The binder in this study, a nanobody, covers two neighbouring surfaces of a DNA-binding protein from Bacilli. One is a pair of helices and their connecting loop, where glutamates lie beside nonpolar side chains. The other is a stretch of β-sheet leading into an acidic loop.

Target sequence: MMLLPIRSRVLHFIATEKSAHITEVMAGLEADYGSERQFTRANFVEHLLSLKENGLIDEESHLMTEEGDLQIVYAINDEGINTINKYLPKKWRLNG

Starting nanobody: EVQLVESGGGLVQAGGSLRLSCAASGSDFSISTVGWYRQAPGKQRVVVASITAGGVIFYSNSVKGRFTISRDNAKNTVYLQMNSLKPEDTAVYYCWLRDDRGTFYWGQGTQVTVSS

Co-folded model of the target and the binder:
């Protein structure tokens, strides 16, 4: 089964969960992508920022970890859903 | 309006167990991420565990292997099974729900006290 490019899969994960922060995204994708060299927190920060800058997800809230790290919660928006339904392969689409 | 009601807290000896429950109403629980914060005396509230609608689970490092989060969508309830409790786990535990827009709601909290 062919996997989506990681950034597209990040968008899809956030769309299906409605919202997520980076730790949830990485936990959800580990089974499919976790052995790849590019499966790093730094690369996932870049994926999320790119999706936000392209207007596909929004920064909505945050939480604090025990280590004192602030984690931004991103929520899917209408443009993100629209992008999935127009451009991803049919089996990944959310409109049917 | 979203309401979250925690229960199951109490006093327990170190090494013991407690099970926390949180009943949610006023939101679509099945599409929400739910979880637990705790706040120890003099410290900030911090995330302990969460479970997404799709079943993706997170634990903080200090509780991994000892605590288990689960959810029952039919009952709109999230649970936290706490095993091998330590005095450092003493805190007020808050249930929270993150809705489809990413907004957090939380309950009033339940006290957990672990004596040595």
């Amino acid at each position: 089964m062919m996997l989506l490019p990681i950034r597209s899969r990040v968008l899809h994960f956030i769309a299906t969960e409605k919202s997520a922060h980076i730790t949830e995204v990485m936990a959800g994708l580990e089974a499919d992508y976790g052995s790849e060299r590019q499966f790093t927190r730094a690369n996932f920060v870049e994926h999320l920022l790119s999706l936000k800058e392209n207007g596909l997800i929004d920064e909505e809230s945050h939480l604090m970890t025990e280590e004192g790290d602030l984690q931004i919660v991103y929520a899917i928006n209408d443009e993100g859903i629209n992008t999935i339904n127009k451009y991803l392969p049919k089996k990944w689409r959310l409109n049917g | 309006e979203v309401q979250l009601v925690e229960s199951g807290g109490g006093l327990v000896q170190a090494g013991g167990s407690l099970r926390l429950s949180c009943a949610a109403s006023g939101s679509d629980f099945s599409i929400s991420t739910v979880g637990w914060y705790r706040q120890a005396p003099g410290k900030q509230r911090v995330v302990v565990a969460s479970i997404t609608a799709g079943g993706v689970i997170f634990y903080s490092n200090s509780v991994k292997g000892r605590f288990t989060i689960s959810r029952d969508n039919a009952k709109n309830t999230v649970y936290l099974q706490m095993n091998s409790l330590k005095p450092e786990d003493t805190a007020v535990y808050y249930c929270w729900l993150r809705d489809d827009r990413g907004t957090f709601y939380w309950g009033q909290g339940t006290q957990v006290t672990v004596s040595s």

All structures and binding outcomes here come from computation, and none has been measured. Residues are numbered sequentially along each chain, not by an antibody scheme. Every replacement is in the binder, and each mutant is compared with the parent sequence, the best design up to that point.

## Mutant 1: F104→V

F104→V, in CDR3, reduces predicted binding. The phenylalanine rests on S61, L63 and V73 of the target's sheet, whereas valine only grazes S61. It is probably too short to cover this patch.

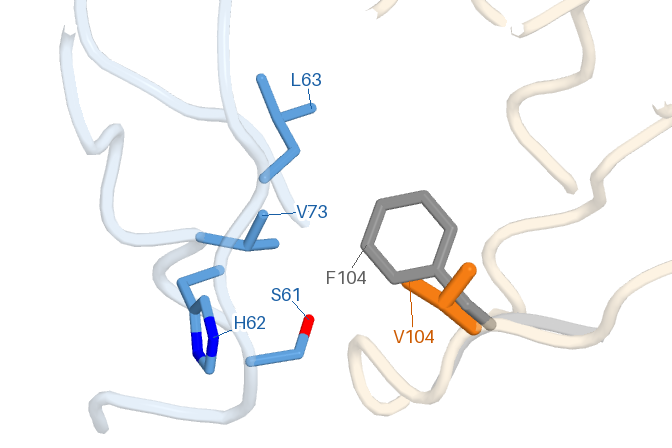
F104→V beside target S61, L63 and V73, with the old side chain gray, the new one orange and target residues blue. Only one of the repeated predictions is pictured each time, with dashes for its possible hydrogen bonds; the description keeps to bonds found in a majority of the models.

## Mutant 2: R98→N

R98→N, also in CDR3, brings a large predicted loss. Arginine hydrogen-bonds to the backbone and side chain of target S19, forms a salt bridge with E24 and lies against V73, spanning loop, helix and sheet. Asparagine lacks that reach and charge, which may be why no reliable complex is modelled.

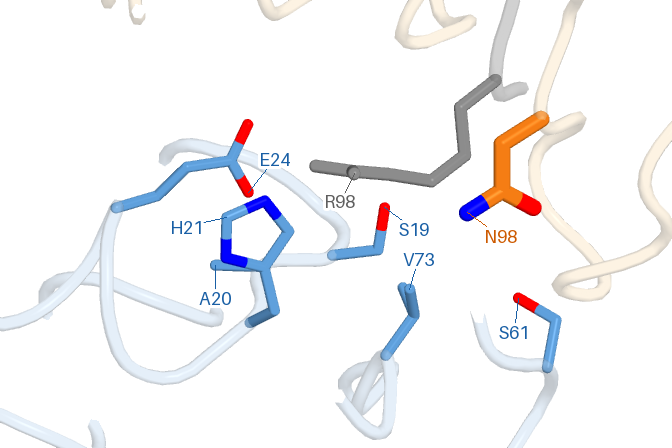
R98→N among target S19, E24 and V73.

## Mutant 3: A53→I

With A53→I in CDR2, the nanobody is expected to be a stronger binder. The backbone hydrogen bond to target E17 remains, and isoleucine adds packing against E17 and K18. Charged residues have hydrocarbon stems, which plausibly suit a nonpolar neighbour. This mutant becomes the parent sequence.

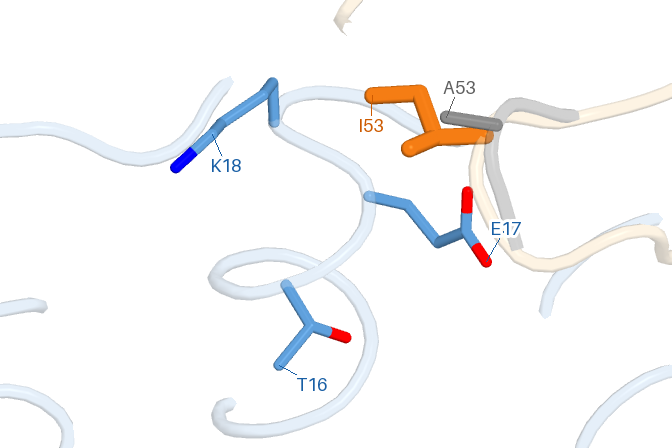
A53→I next to target T16, E17 and K18.

## Mutant 4: T52→M

T52→M, next door in CDR2, improves predicted binding. Threonine hydrogen-bonds to target E17 and touches E24. Methionine gives up the bond but nestles among F13, E17, A20 and E24. The broader packing seems to outweigh both that sacrifice and a lost contact between binder V47 and target T65. M52 joins I53 in the parent sequence.

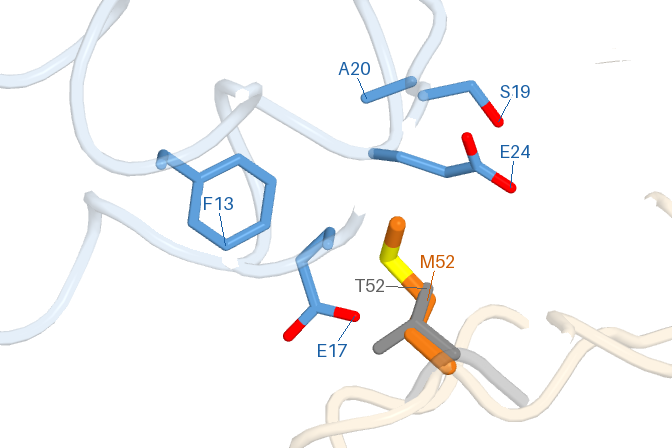
T52→M with target F13, E17, A20 and E24.

## Mutant 5: S50→A

The CDR2 mutant S50→A scores below the parent sequence. Serine and alanine both merely brush target E24, so the contacts do not explain why removing the hydroxyl matters.

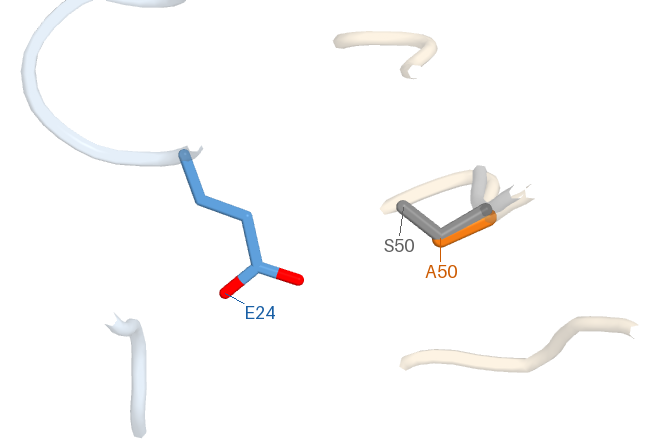
S50→A near target E24.

## Mutant 6: R98→I

R98→I is predicted to be severely damaging. Isoleucine's side chain can supply neither the hydrogen bonds to target S19 nor the salt bridge to E24, and the binder cannot be placed with confidence. Nonpolar bulk appears to be no substitute for these polar links.

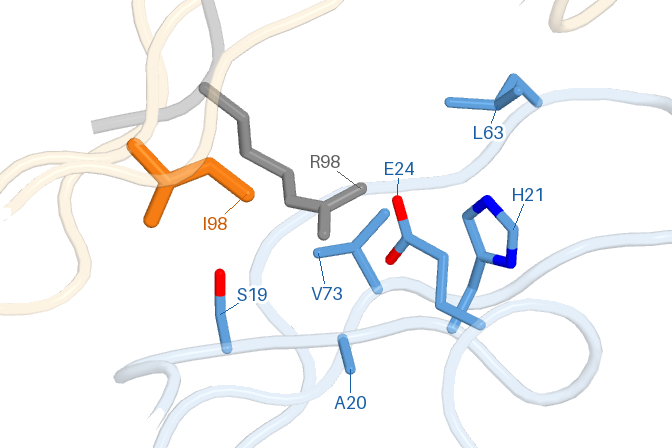
R98→I with target S19, E24 and V73.

## Mutant 7: M52→Y

M52→Y sharply reduces predicted binding. Flexible methionine fits among target F13, E17, A20 and E24, where a broad, rigid ring may not. Crowding is only an inference, since the tyrosine mutant yields no dependable structure of the complex.

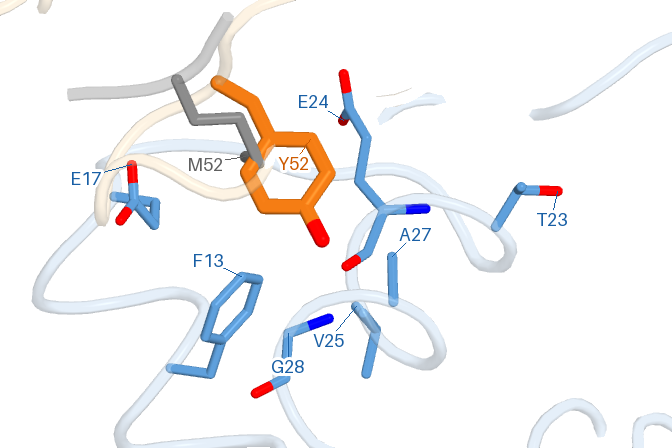
M52→Y laid onto the parent's pose, near target F13, E17, E24 and A27.

## Mutant 8: V56→K

V56→K, in CDR2, is expected to give a weaker binder. Valine covers a nonpolar patch formed by F13, A27 and G28 on the target's helices. Lysine keeps only G28, and binder M52 loses touch with target A20. A long, charged side chain seems poorly matched to this patch.

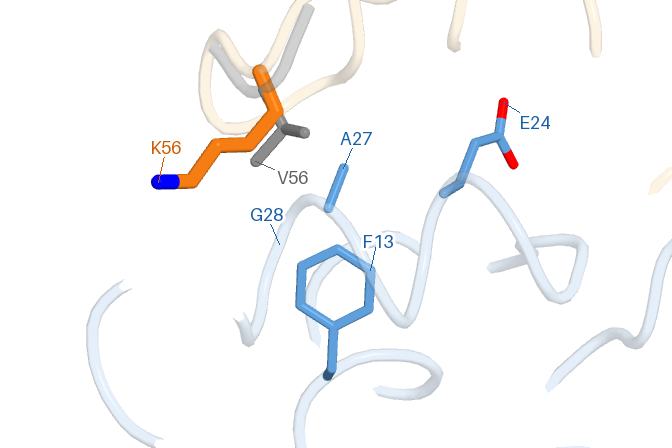
V56→K beside target F13, A27 and G28.

## Mutant 9: M52→D

M52→D scores far below the parent sequence, and its placement on the target is uncertain. Aspartate would put a negative charge near target E17 and E24 while surrendering methionine's nonpolar reach toward F13 and A20. Repulsion and lost packing probably both contribute.

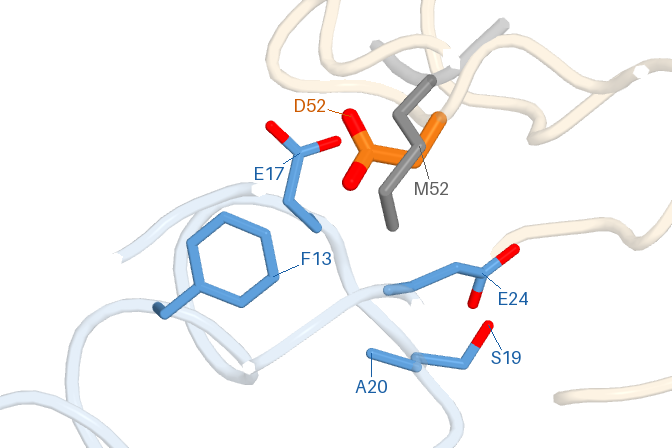
M52→D superimposed on the parent's pose, with target F13, E17, A20 and E24.

## Mutant 10: G102→K

G102→K, in CDR3, causes a large predicted loss. Glycine's backbone hydrogen bond to target S61 gives way to lysine packing on E60. Binder F104 also loses its packing on target V73, as does binder S60 on target E66. Accommodating a side chain here may shift the binder along the sheet.

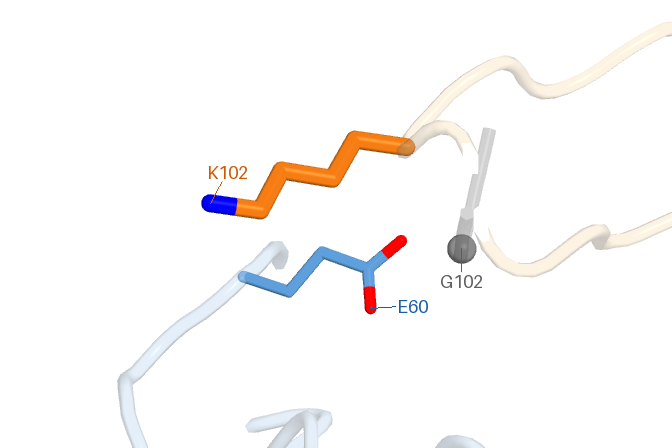
G102→K near target E60, with the parent binder laid onto the mutant's pose.

## Mutant 11: F104→Y

Predicted binding is reduced by F104→Y. In the current parent sequence, phenylalanine contacts target S61 and V73, while tyrosine retains only V73. The added hydroxyl may keep the ring from settling in the same way.

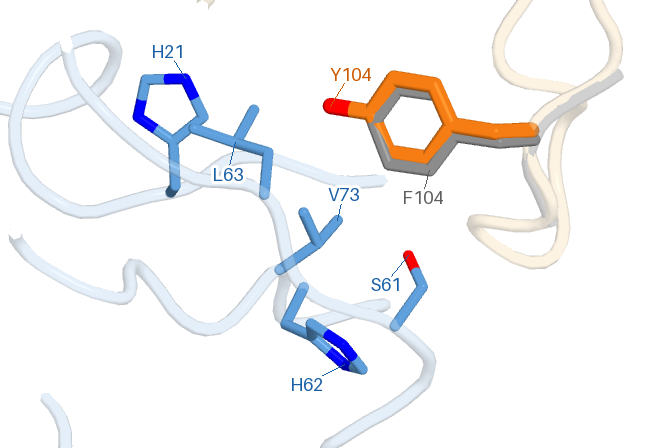
F104→Y with target H21, S61, L63 and V73.

## Mutant 12: F104→A

F104→A is predicted to be damaging. Alanine makes no lasting contact in place of the ring's packing on target S61 and V73, and binder G102 loses its hydrogen bond to S61. A new contact between binder V46 and target M64 does not compensate. The ring may help steady the neighbouring backbone.

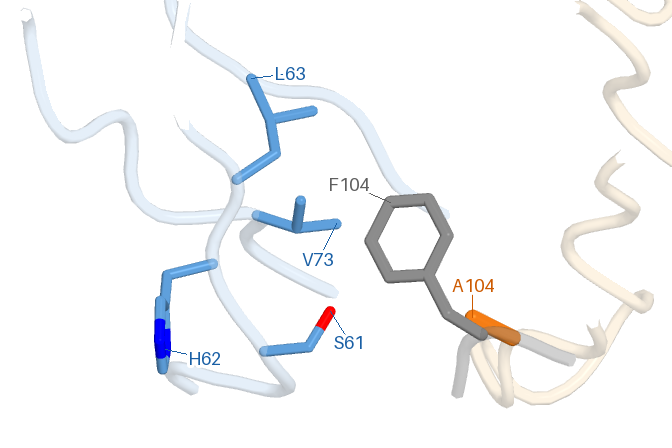
F104→A beside target S61, L63 and V73.

## Mutant 13: R98→K

The R98→K mutant is expected to be a much weaker binder, and no trustworthy bound arrangement emerges. Lysine preserves the positive charge, so charge alone seems insufficient. Arginine's flat guanidinium group is probably what lets it engage target S19 and E24 together.

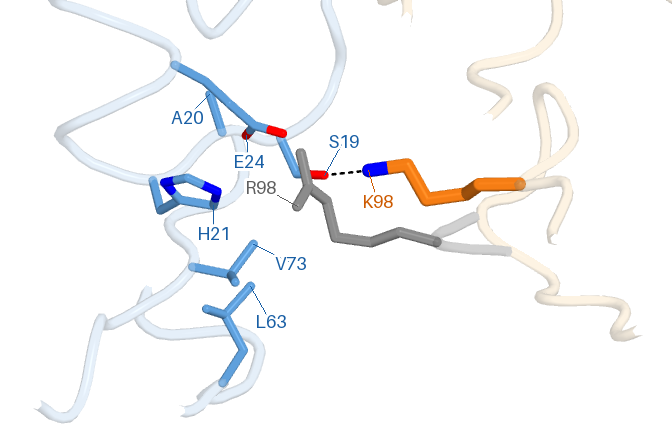
R98→K among target S19, E24 and V73.

## Mutant 14: M52→N

M52→N greatly reduces predicted binding. Asparagine touches and hydrogen-bonds to target E17 but abandons F13, A20 and E24. Binder I53 also loses target K18, and binder V56 loses target F13. As with threonine, a hydrogen bond here appears to be worth less than methionine's packing.

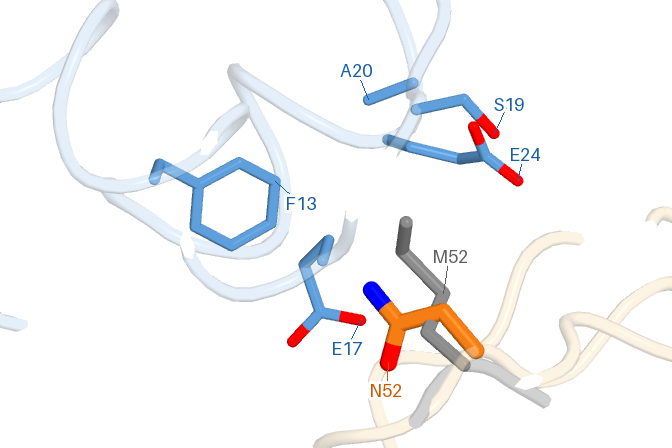
M52→N with target F13, E17, A20 and E24.

## Mutant 15: D99→F

D99→F, in CDR3, leaves predicted binding essentially unchanged. Aspartate only skims target S19 and phenylalanine finds no consistent partner, suggesting a peripheral position. Binder D100 loses its contact with target K18 at no evident cost. The replacement is not kept.

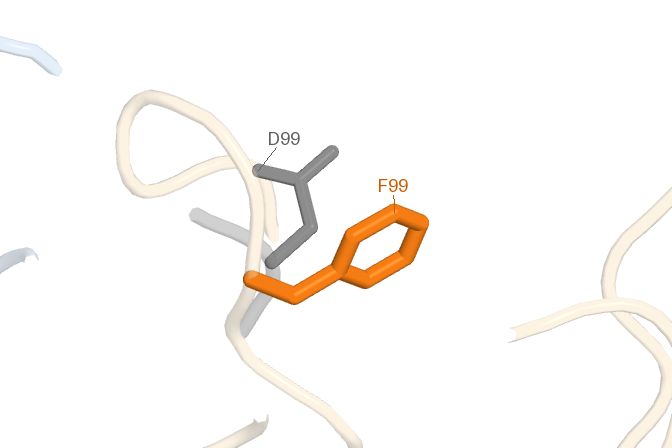
D99→F, with no target residue close enough to be drawn.

## Mutant 16: T33→E

T33→E, in CDR1, is predicted to be highly damaging. Threonine makes only glancing contact with target E17 and E24, but a longer, negative side chain would probably be repelled by them. The mutant's complex is too uncertain to confirm this.

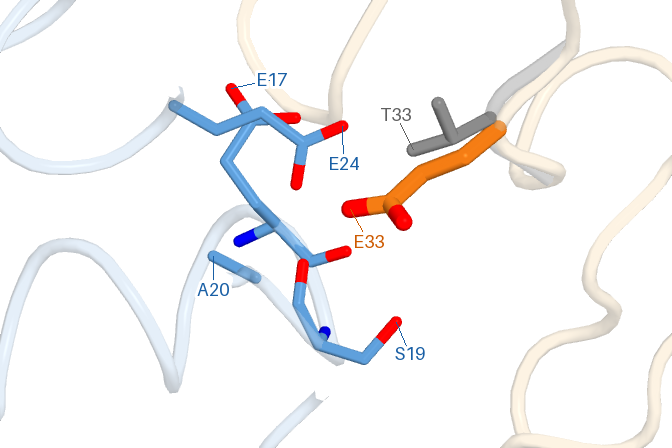
T33→E laid onto the parent's pose, near target E17 and E24.

## Mutant 17: R98→A

R98→A scores far below the parent sequence. A methyl group cannot reproduce arginine's links to target S19, E24 and V73, and no convincing complex is modelled. This supports reading arginine as an anchor for the interface.

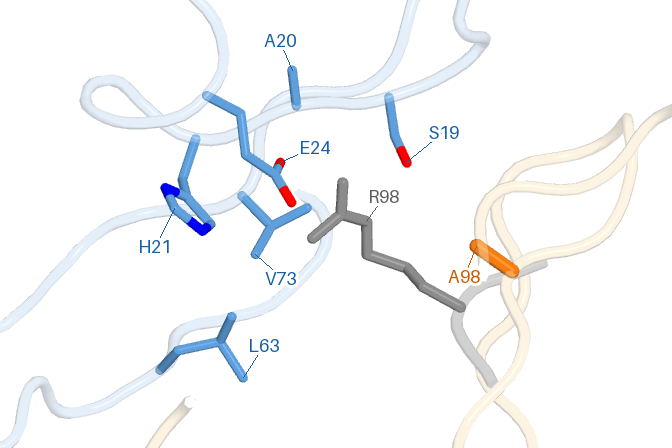
R98→A beside target S19, E24 and V73.

## Mutant 18: G54→Y

G54→Y, in CDR2, is predicted to be tolerated, scoring about level with the parent sequence. The backbone hydrogen bond to target E17 survives, and the ring adds packing on T16 and E17. There is apparently room for bulk but little reward, and glycine stays.

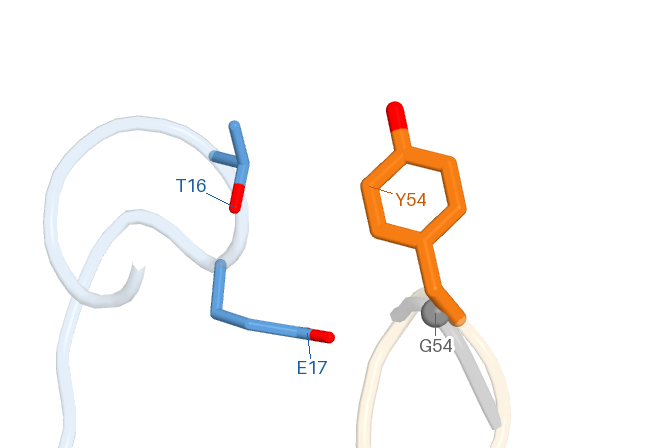
G54→Y next to target T16 and E17.

## Mutant 19: F58→V

F58→V, in CDR2, brings a large predicted gain. Phenylalanine leans on target T23, whereas valine contacts both T23 and E24. The smaller side chain may let CDR2 sit more snugly against the helix, though the added contact alone hardly explains so large an effect. The replacement is kept.

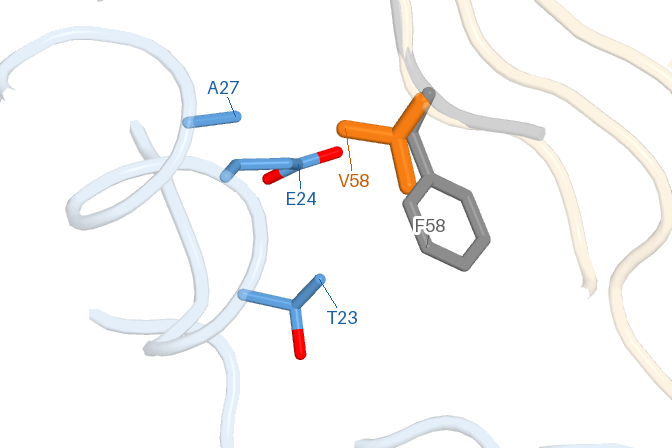
F58→V with target T23, E24 and A27.

## What this target wants

The best design combines T52→M, A53→I and F58→V, all in CDR2. Its interface is modelled with confidence, and it is expected to be a much stronger binder than the starting nanobody.

Final sequence: EVQLVESGGGLVQAGGSLRLSCAASGSDFSISTVGWYRQAPGKQRVVVASIMIGGVIVYSNSVKGRFTISRDNAKNTVYLQMNSLKPEDTAVYYCWLRDDRGTFYWGQGTQVTVSS

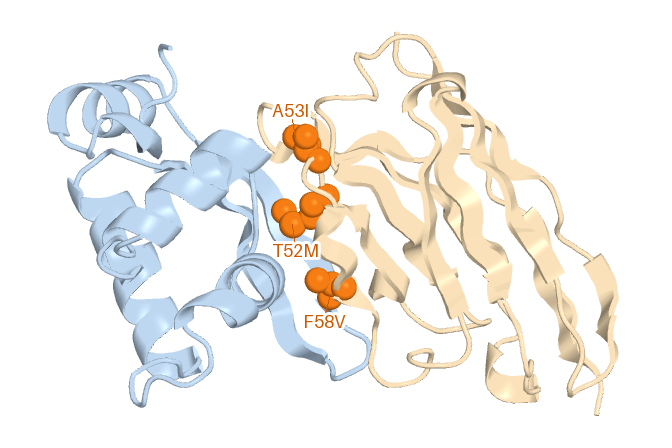
The whole final complex, with the target pale blue, the binder pale orange and side chains that differ from the start as orange spheres.

On the target's helices and their connecting loop, the predictions favor nonpolar binder side chains of fitting size: flexible methionine at 52, isoleucine at 53 and compact valines at 56 and 58. In CDR3 they favor arginine at 98 to join target S19 and E24, glycine at 102 for its backbone bond to target S61, and phenylalanine at 104 to cover the sheet.

The binder's framework completes the modelled interface, with Y37, V46 and V47 along target L63 to T65, and R38, S60 and S62 around target E66. These positions are not varied, so their preferences remain open.

The predictions argue against replacing binder R98, even with lysine, and against acidic residues at 33 or 52, close to the target's glutamates. They also disfavor tyrosine or asparagine at 52, lysine at 56 or 102, alanine at 50, and a smaller or hydroxylated side chain at 104. Aromatic bulk at 54 or 99 is tolerated but offers no predicted gain.